Editing a minibinder against a Lachnospiraceae nucleotidyltransferase domain-containing protein

The starting design is a helical, 93-residue minibinder that sets its first and fourth helices against a nucleotidyltransferase domain-containing protein from Lachnospiraceae. All structures and binding effects described here are computed, not measured.

Target sequence: MIYMELVDLMMYNGRGERMNIGVDIDEVRDWILDIIEDAGFDSTEFSYVGIRAYGSRVNGTATEDSDLDILVEYEGTAREDDIFNVLHEEKRWMNGVLLDINPIKAECSGTIEEYLHRCDDNWKEQTRRVHRGR

Starting binder: SLTPEQEARFRRRQARVAKEIERLLAEGKLAGMSEEDRRRMELIVRIYREAGGDPREQLRRFREEQGEELSDREMLAKVRQWFRKLRKFLSRQ

In silico complex, binder last:
């Protein structure tokens, strides 16, 4: 039996029901690494650290048309903008879902955990502001 | 030559892609591809089966089909390009 690690991502259809979209995060990682390698970056320039799905499809607010936000952390001398441009040179789809890939370095955008902590803090602050402002 | 990491990624990708292409061909979902691209998709499946999934044997067989003197990295890049064409084709369906 072949085990594929499927990302159990939340997606809500037009009736608000939870659905698994079936994107394989390990396949996404391998695809990203192949793209970076084909662009000519070596391990001094780009060294993979980690990957995480996040955003609306993880926090339960996604619709059928929502992107899948992917955070990929690396180390090395390549600028985040240069990696971003390579990854976004064309649209990237998996199982009918558009991938929105955001490359980060610890010395620039932070580690995956630091980045996601800031995203969570911003969500909590915006939620409190909306409730108070009513 | 390929590093062990490159071989492992190639092995994983080719296993997934060969299975996906077999399903898509059976369902008629690649009929909109050019004949040349369909032949490439069928070649991917055939070579995966014949090589028993072995990355070096797959690349050797791909090179034989191209009729060119290609390095492992050059052939790997071509196969990756065919994968990108498949993904692009599927995104427009």

The site is mostly an acidic target helix presenting Glu27, Asp30, Asp34, Glu37 and Asp38, with Trp93 on a nearby strand. From binder helix 1, Arg9, Arg12, Arg13 and Arg16 form salt bridges to these acids, while Gln6 hydrogen-bonds to target Glu37. Binder helix 4 adds salt bridges through Arg73, Arg80, Arg84 and Arg87, and its Ser91 rests against target Trp93. Each variant is built on, and compared with, the best design so far, which is called the baseline.

1. Arg16Tyr replaces a helix 1 arginine that lies against target Glu27 and pairs with Asp30. The edit is predicted to be neutral and is not kept. Tyr16 contacts target Asp24 and Glu27, and binder Arg13 picks up a salt bridge to Glu27, which together may offset the lost ion pair.

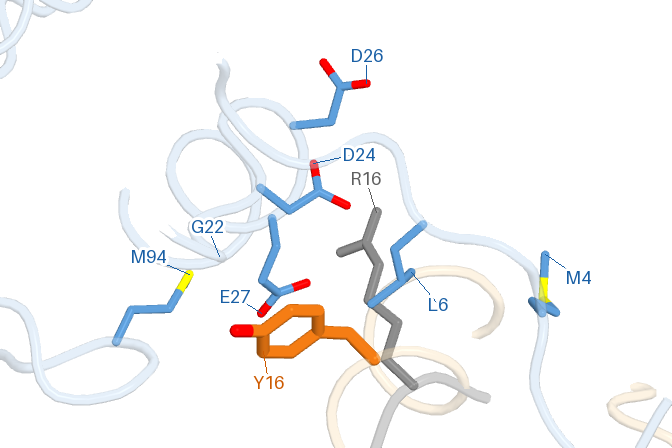
Arg16Tyr near target Asp24, Asp26 and Glu27, with the old side chain in gray, the new one in orange and target residues in blue. Each close-up shows one of several predicted models, with close polar atoms joined by dashes; the description keeps to bonds found in a majority of the models.

2. Gln6Glu turns the helix 1 amide that touches and hydrogen-bonds to target Glu37 into an acid. The predicted effect is strongly negative, and the binder has no reliable placement. Although the side chains are nearly the same shape, the edit probably trades a hydrogen-bond donor for repulsion between carboxylates.

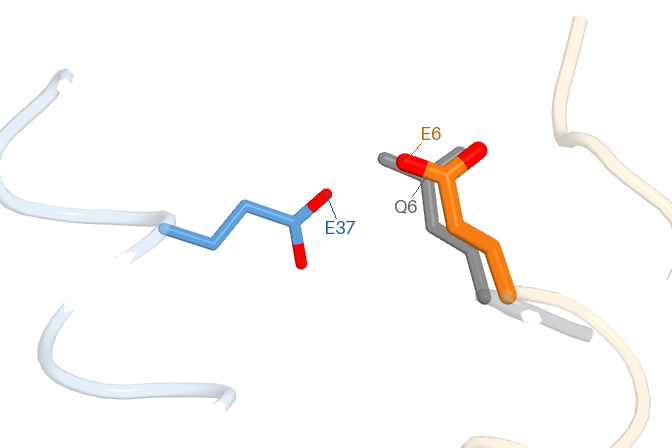
Gln6Glu laid onto the baseline pose, beside target Glu37.

3. Gln6Lys/Arg9Glu/Phe83Tyr involves both interface helices. Gln6 hydrogen-bonds to target Glu37, Arg9 lies across Asp30 and Leu33 while bridging to Asp34 and Glu37, and binder Phe83 has no consistent target contact. This is a far poorer predicted binder, with no trustworthy pose. An acid at position 9, facing other acids, is a natural suspect, but the edits cannot be separated.

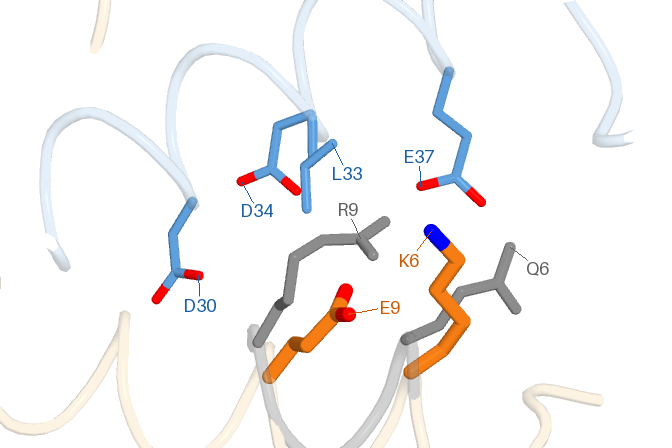
Arg9Glu and Gln6Lys overlaid on the baseline pose, with target Asp30, Leu33, Asp34 and Glu37.

4. Glu5Lys reverses the charge of a helix 1 residue that has no regular contact with the target. It is predicted to be strongly deleterious, leaving the docking uncertain. The contacts do not explain this, but it shows that extra positive charge is not automatically favored against an acidic site.

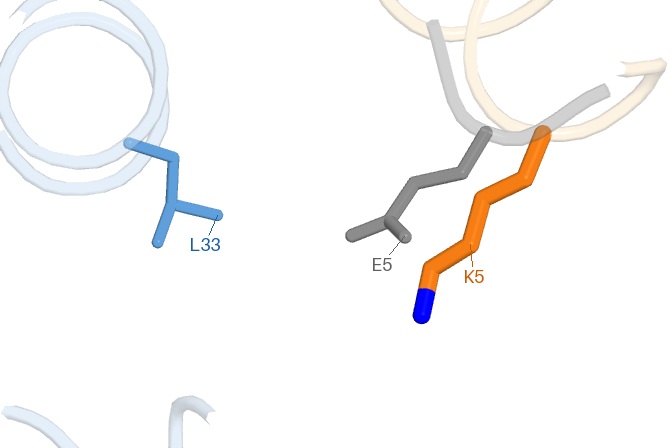
Glu5Lys placed on the baseline pose, near target Leu33.

5. Ile47Val/Arg87Asp/Ser91Asp trims a helix 2 residue without a steady target contact and puts two acids on helix 4. There, Arg87 pairs with target Glu27 and leans on Trp31, while Ser91 touches Trp93. The predicted effect is positive, and this variant becomes the baseline. The binder shifts: Asp87 only grazes Trp31, Asp91 both touches and hydrogen-bonds to Trp93, and binder Arg16 gains a salt bridge to Glu27. The new seating may more than repay the loss of Arg87, though no single edit can be credited.

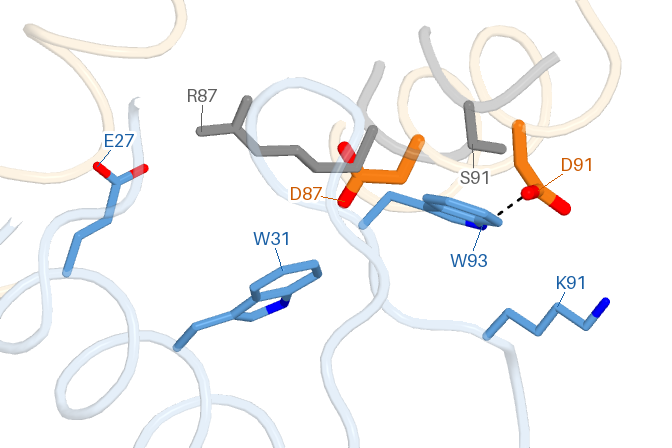
Arg87Asp and Ser91Asp with target Glu27, Trp31, Lys91 and Trp93.

6. Glu5Gln/Arg16Lys/Arg80Ser alters Glu5, which now brushes target Leu33, along with Arg16, the partner of target Glu27. It also replaces Arg80 on helix 4, which lies against target Asp34 and bridges to Asp34, Glu37 and Asp38. The result is a much poorer predicted binder that cannot be placed with confidence. Removing Arg80 from its acidic cluster is a plausible cause, although the other edits may contribute.

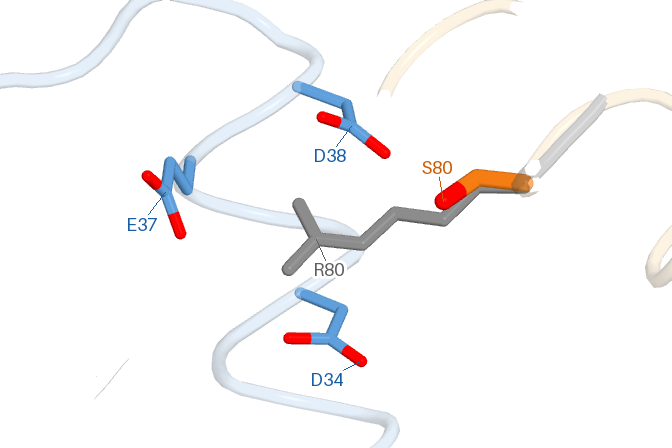
Arg80Ser overlaid on the baseline pose, with target Asp34, Glu37 and Asp38.

7. Asp91Glu adds a methylene to the helix 4 acid that contacts and hydrogen-bonds to target Trp93. The edit is predicted to be beneficial and is carried forward. Glu91 stays against Trp93 without the hydrogen bond, so that bond appears dispensable. The longer side chain may fit more comfortably along the indole ring.

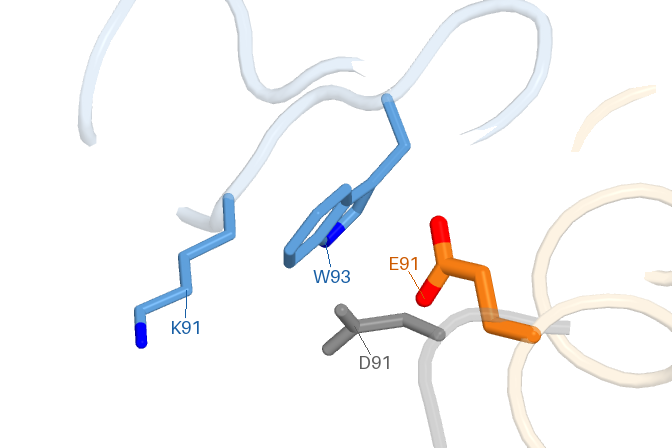
Binder edit Asp91Glu beside target Lys91 and Trp93.

8. Arg13Lys keeps the positive charge at a helix 1 position that forms a salt bridge with target Asp34. This variant is a better predicted binder and becomes the baseline. Lys13 makes no persistent target contact, so no new interaction explains the gain. One possibility is reduced crowding around Asp34, which binder Arg9 and Arg80 already engage.

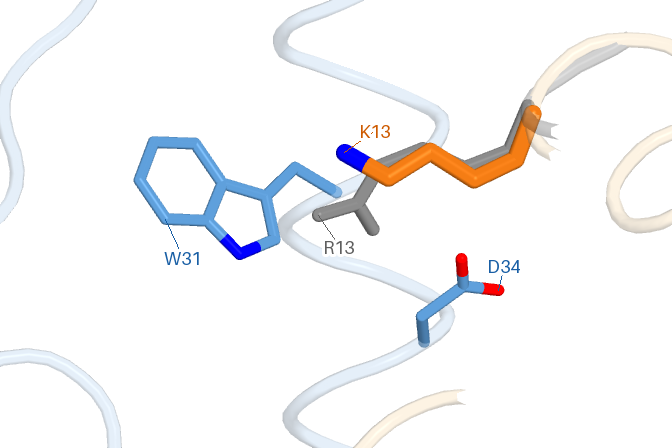
Arg13Lys with target Trp31 and Asp34.

9. Lys88Arg puts a guanidinium in place of the helix 4 amine that pairs with target Glu90, a loop residue. The predicted effect is negative, so lysine stays. Arg88 still forms the salt bridge, and the contacts give no clear reason for the decline. Perhaps the bulkier group fits less well beside this loop.

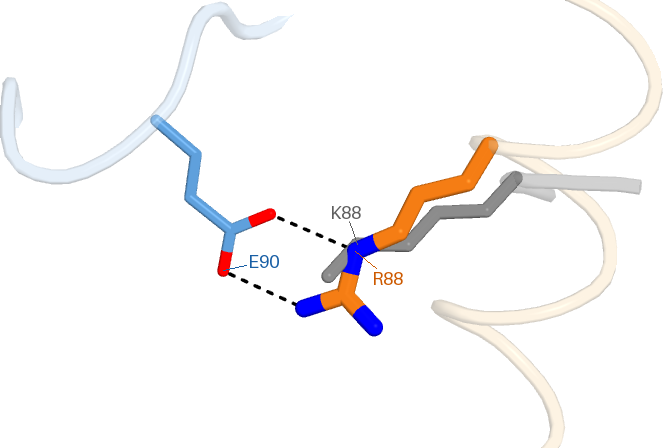
Lys88Arg next to target Glu90.

10. Gln6Tyr/Arg80Lys/Glu91Ile changes the hydrogen-bond partner of target Glu37, the arginine spanning target Asp34, Glu37 and Asp38, and the residue resting on target Trp93. Together the edits are predicted to be strongly deleterious, and no dependable pose emerges. Lysine may not span the acids as arginine does, but the ring at position 6 or the branched side chain at 91 could also be responsible.

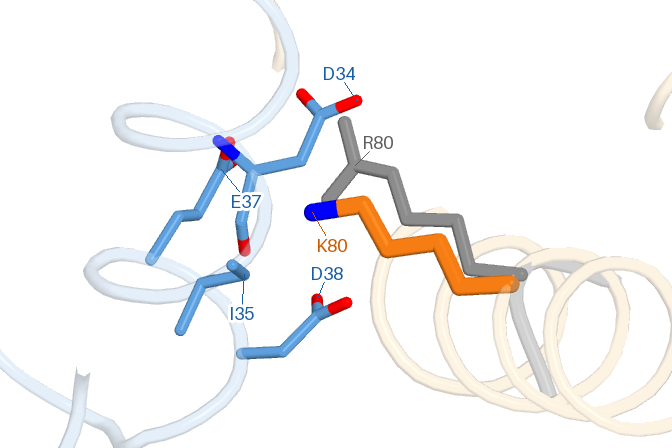
Arg80Lys laid onto the baseline pose, with target Asp34, Ile35, Glu37 and Asp38.

11. Arg80Glu, made alone, reverses the charge that faces target Asp34, Glu37 and Asp38. The predicted effect is large and negative, with no well-defined complex. A carboxylate here would be expected to replace the salt bridges with repulsion from the same acids.

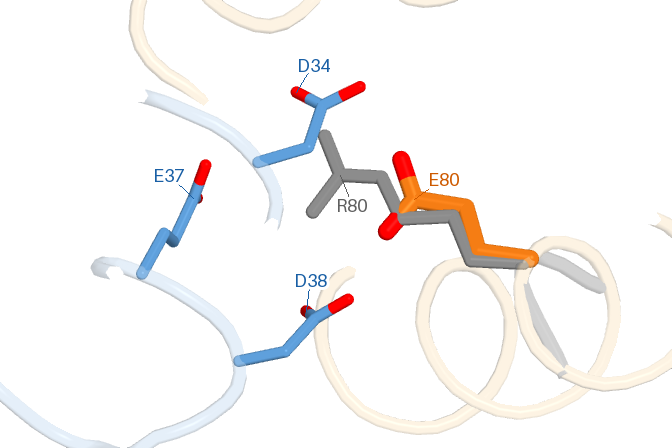
Arg80Glu on the baseline pose, facing target Asp34, Glu37 and Asp38.

12. Arg80Asn offers a short, neutral amide to the arginine's partners, target Asp34, Glu37 and Asp38. This is a far poorer predicted binder, and its placement is doubtful. Avoiding repulsion is apparently not enough, since the position seems to need positive charge, reach or both.

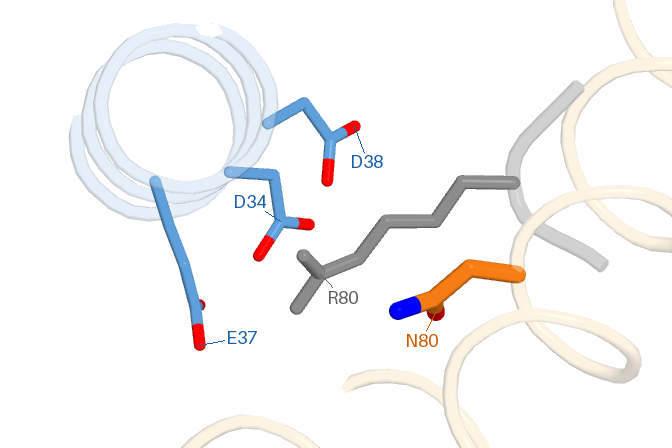
Arg80Asn with target Asp34, Glu37 and Asp38.

13. Arg9Pro replaces the helix 1 arginine that lies over target Asp30 and Leu33 and pairs with Asp34 and Glu37. It is predicted to be highly deleterious, and the binder finds no reliable seat. Proline cannot make those salt bridges, and because it lacks a backbone NH it may also distort the helix.

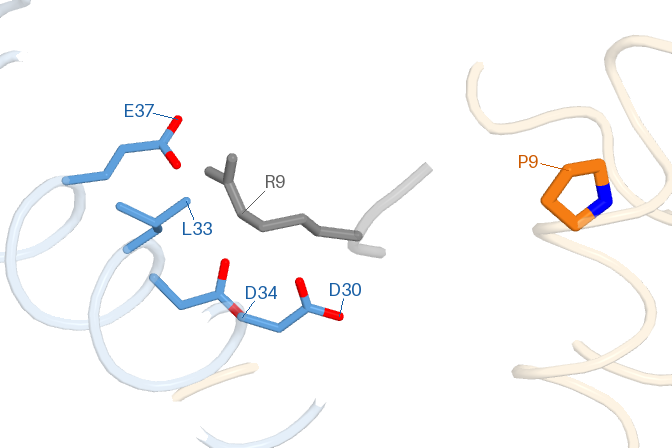
Arg9Pro overlaid on the baseline pose, with target Asp30, Leu33, Asp34 and Glu37.

14. Arg9Gly removes that same side chain from its place among target Asp30, Leu33, Asp34 and Glu37. The predicted effect is strongly negative, with the pose unresolved. Loss of both packing and charge is the likely reason, although glycine also tends to destabilize helices, so a backbone effect remains possible.

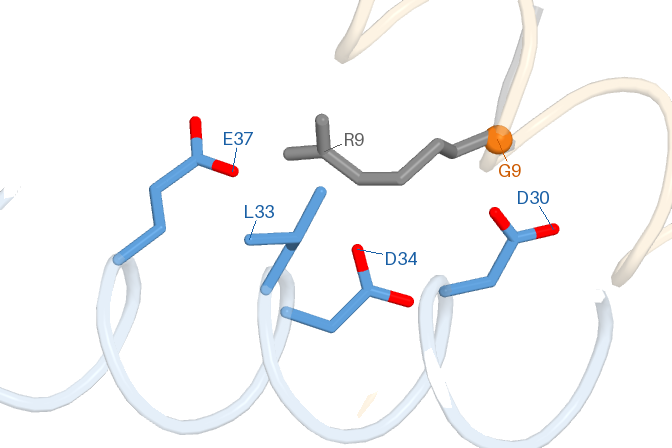
Arg9Gly placed on the baseline pose, among target Asp30, Leu33, Asp34 and Glu37.

15. Arg9Lys keeps a long, positive, helix-compatible side chain where arginine bridges to target Asp34 and Glu37. The variant is a much poorer predicted binder, without a convincing docked arrangement. This points to the guanidinium itself, whose flat, branched group can donate hydrogen bonds to neighboring carboxylates over a wider span than lysine's amine.

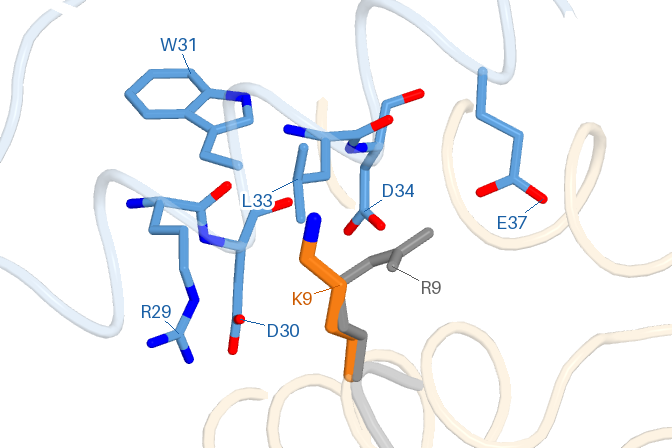
Arg9Lys laid onto the baseline pose, with target Arg29, Asp30, Trp31, Leu33, Asp34 and Glu37.

16. Arg12Tyr replaces a helix 1 arginine that pairs with target Asp30 but also sits close to the positive charge of target Arg29. The edit is predicted to be strongly deleterious, and the binding mode becomes uncertain. The Asp30 salt bridge probably matters more than any relief from repulsion, though the ring may also fit badly.

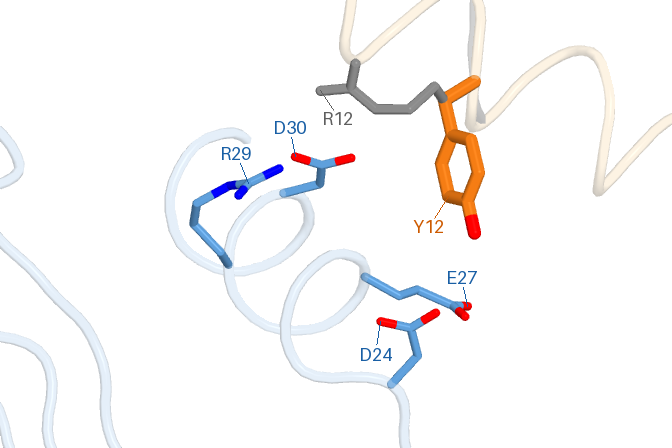
Arg12Tyr on the baseline pose, with target Asp24, Glu27, Arg29 and Asp30.

17. Arg9His puts an imidazole where arginine covers target Asp30 and Leu33 and reaches Asp34 and Glu37. A large negative effect is predicted, with no secure pose. Histidine is shorter and mostly uncharged at neutral pH, so it presumably cannot reproduce the guanidinium's hold on these acids.

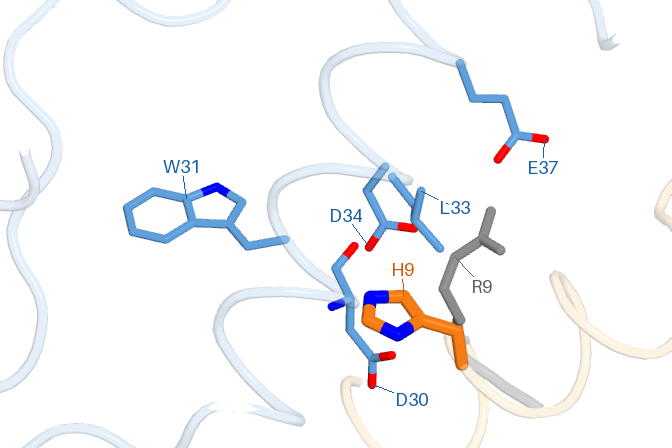
Arg9His overlaid on the baseline pose, with target Asp30, Trp31, Leu33, Asp34 and Glu37.

18. Lys88Asn shortens and neutralizes the helix 4 partner of target Glu90. It gives a poorer predicted binder and is not kept. Asn88 hardly reaches Glu90, and binder Arg84 loses a hydrogen bond to the backbone of target Lys91. A looser grip on this loop is a likely cause. Since arginine keeps the salt bridge and also does worse, lysine's shape seems to matter along with its charge.

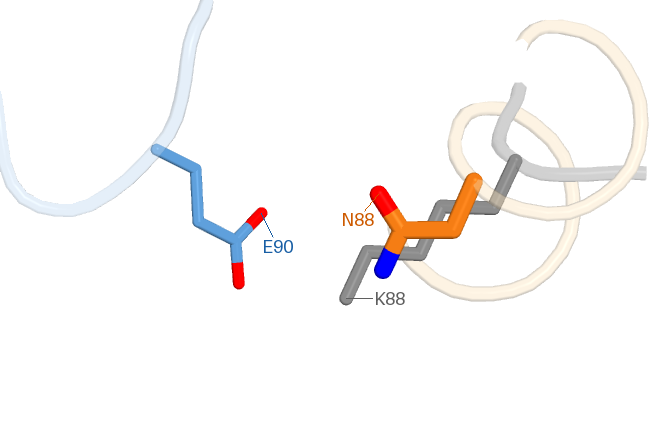
Lys88Asn beside target Glu90.

19. Arg80Tyr sets an aromatic ring where arginine lies on target Asp34 and pairs with Asp34, Glu37 and Asp38. It is predicted to be strongly deleterious, and no credible pose is found. Bulk and a hydroxyl apparently cannot stand in for a long cation, in keeping with the other replacements at this position.

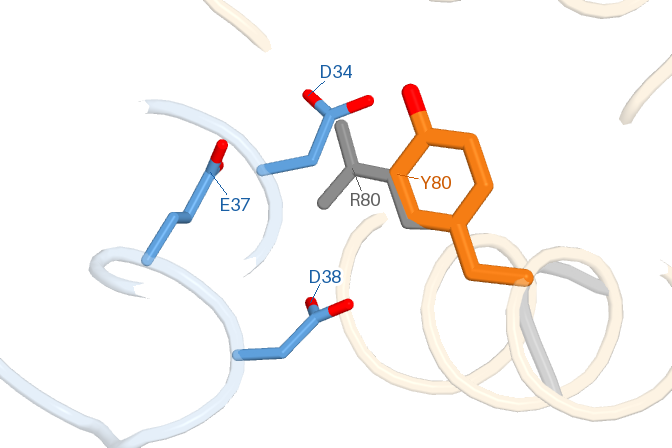
Arg80Tyr laid onto the baseline pose, with target Asp34, Glu37 and Asp38.

The best design overall is variant 8, which carries Arg13Lys/Ile47Val/Arg87Asp/Ser91Glu relative to the start. It is a far better predicted binder than the starting design, and its interface is modelled with confidence.

Final binder: SLTPEQEARFRRKQARVAKEIERLLAEGKLAGMSEEDRRRMELIVRVYREAGGDPREQLRRFREEQGEELSDREMLAKVRQWFRKLDKFLERQ

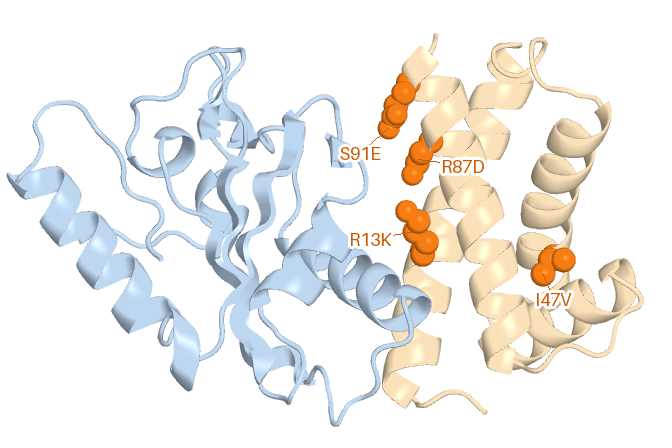
The whole final complex, with the target in pale blue, the binder in pale orange and the side chains that differ from the start as orange spheres.

The predictions chiefly favor precisely placed arginines along the target's acidic helix. Binder Arg9 serves target Asp34 and Glu37, Arg80 serves Asp34, Glu37 and Asp38, and Arg12 serves Asp30. Every variant that replaces one of them is a far poorer predicted binder. Even lysine does not substitute at position 9, while at position 80 it appears only alongside other edits. Binder Gln6 supplies a neutral hydrogen-bond donor to target Glu37. Arg16 pairs with target Glu27 in the final pose, although tyrosine is tolerated there in the starting design.

At the target's loop and strand, the predictions favor lysine over arginine or asparagine at binder position 88, facing target Glu90, with binder Arg84 also engaging Glu90 and the Lys91 backbone. At binder position 91, glutamate is preferred to aspartate against target Trp93. Val47 and Asp87 belong to a favorable combination, but their separate value is unknown.

The modelled results argue against acids at binder positions 6 and 80, and against short, neutral or aromatic replacements for Arg9 and Arg80. They also argue against simply maximizing positive charge or salt bridges: Glu5Lys is predicted to be strongly deleterious, whereas Arg13Lys gives up a salt bridge and is predicted to be beneficial.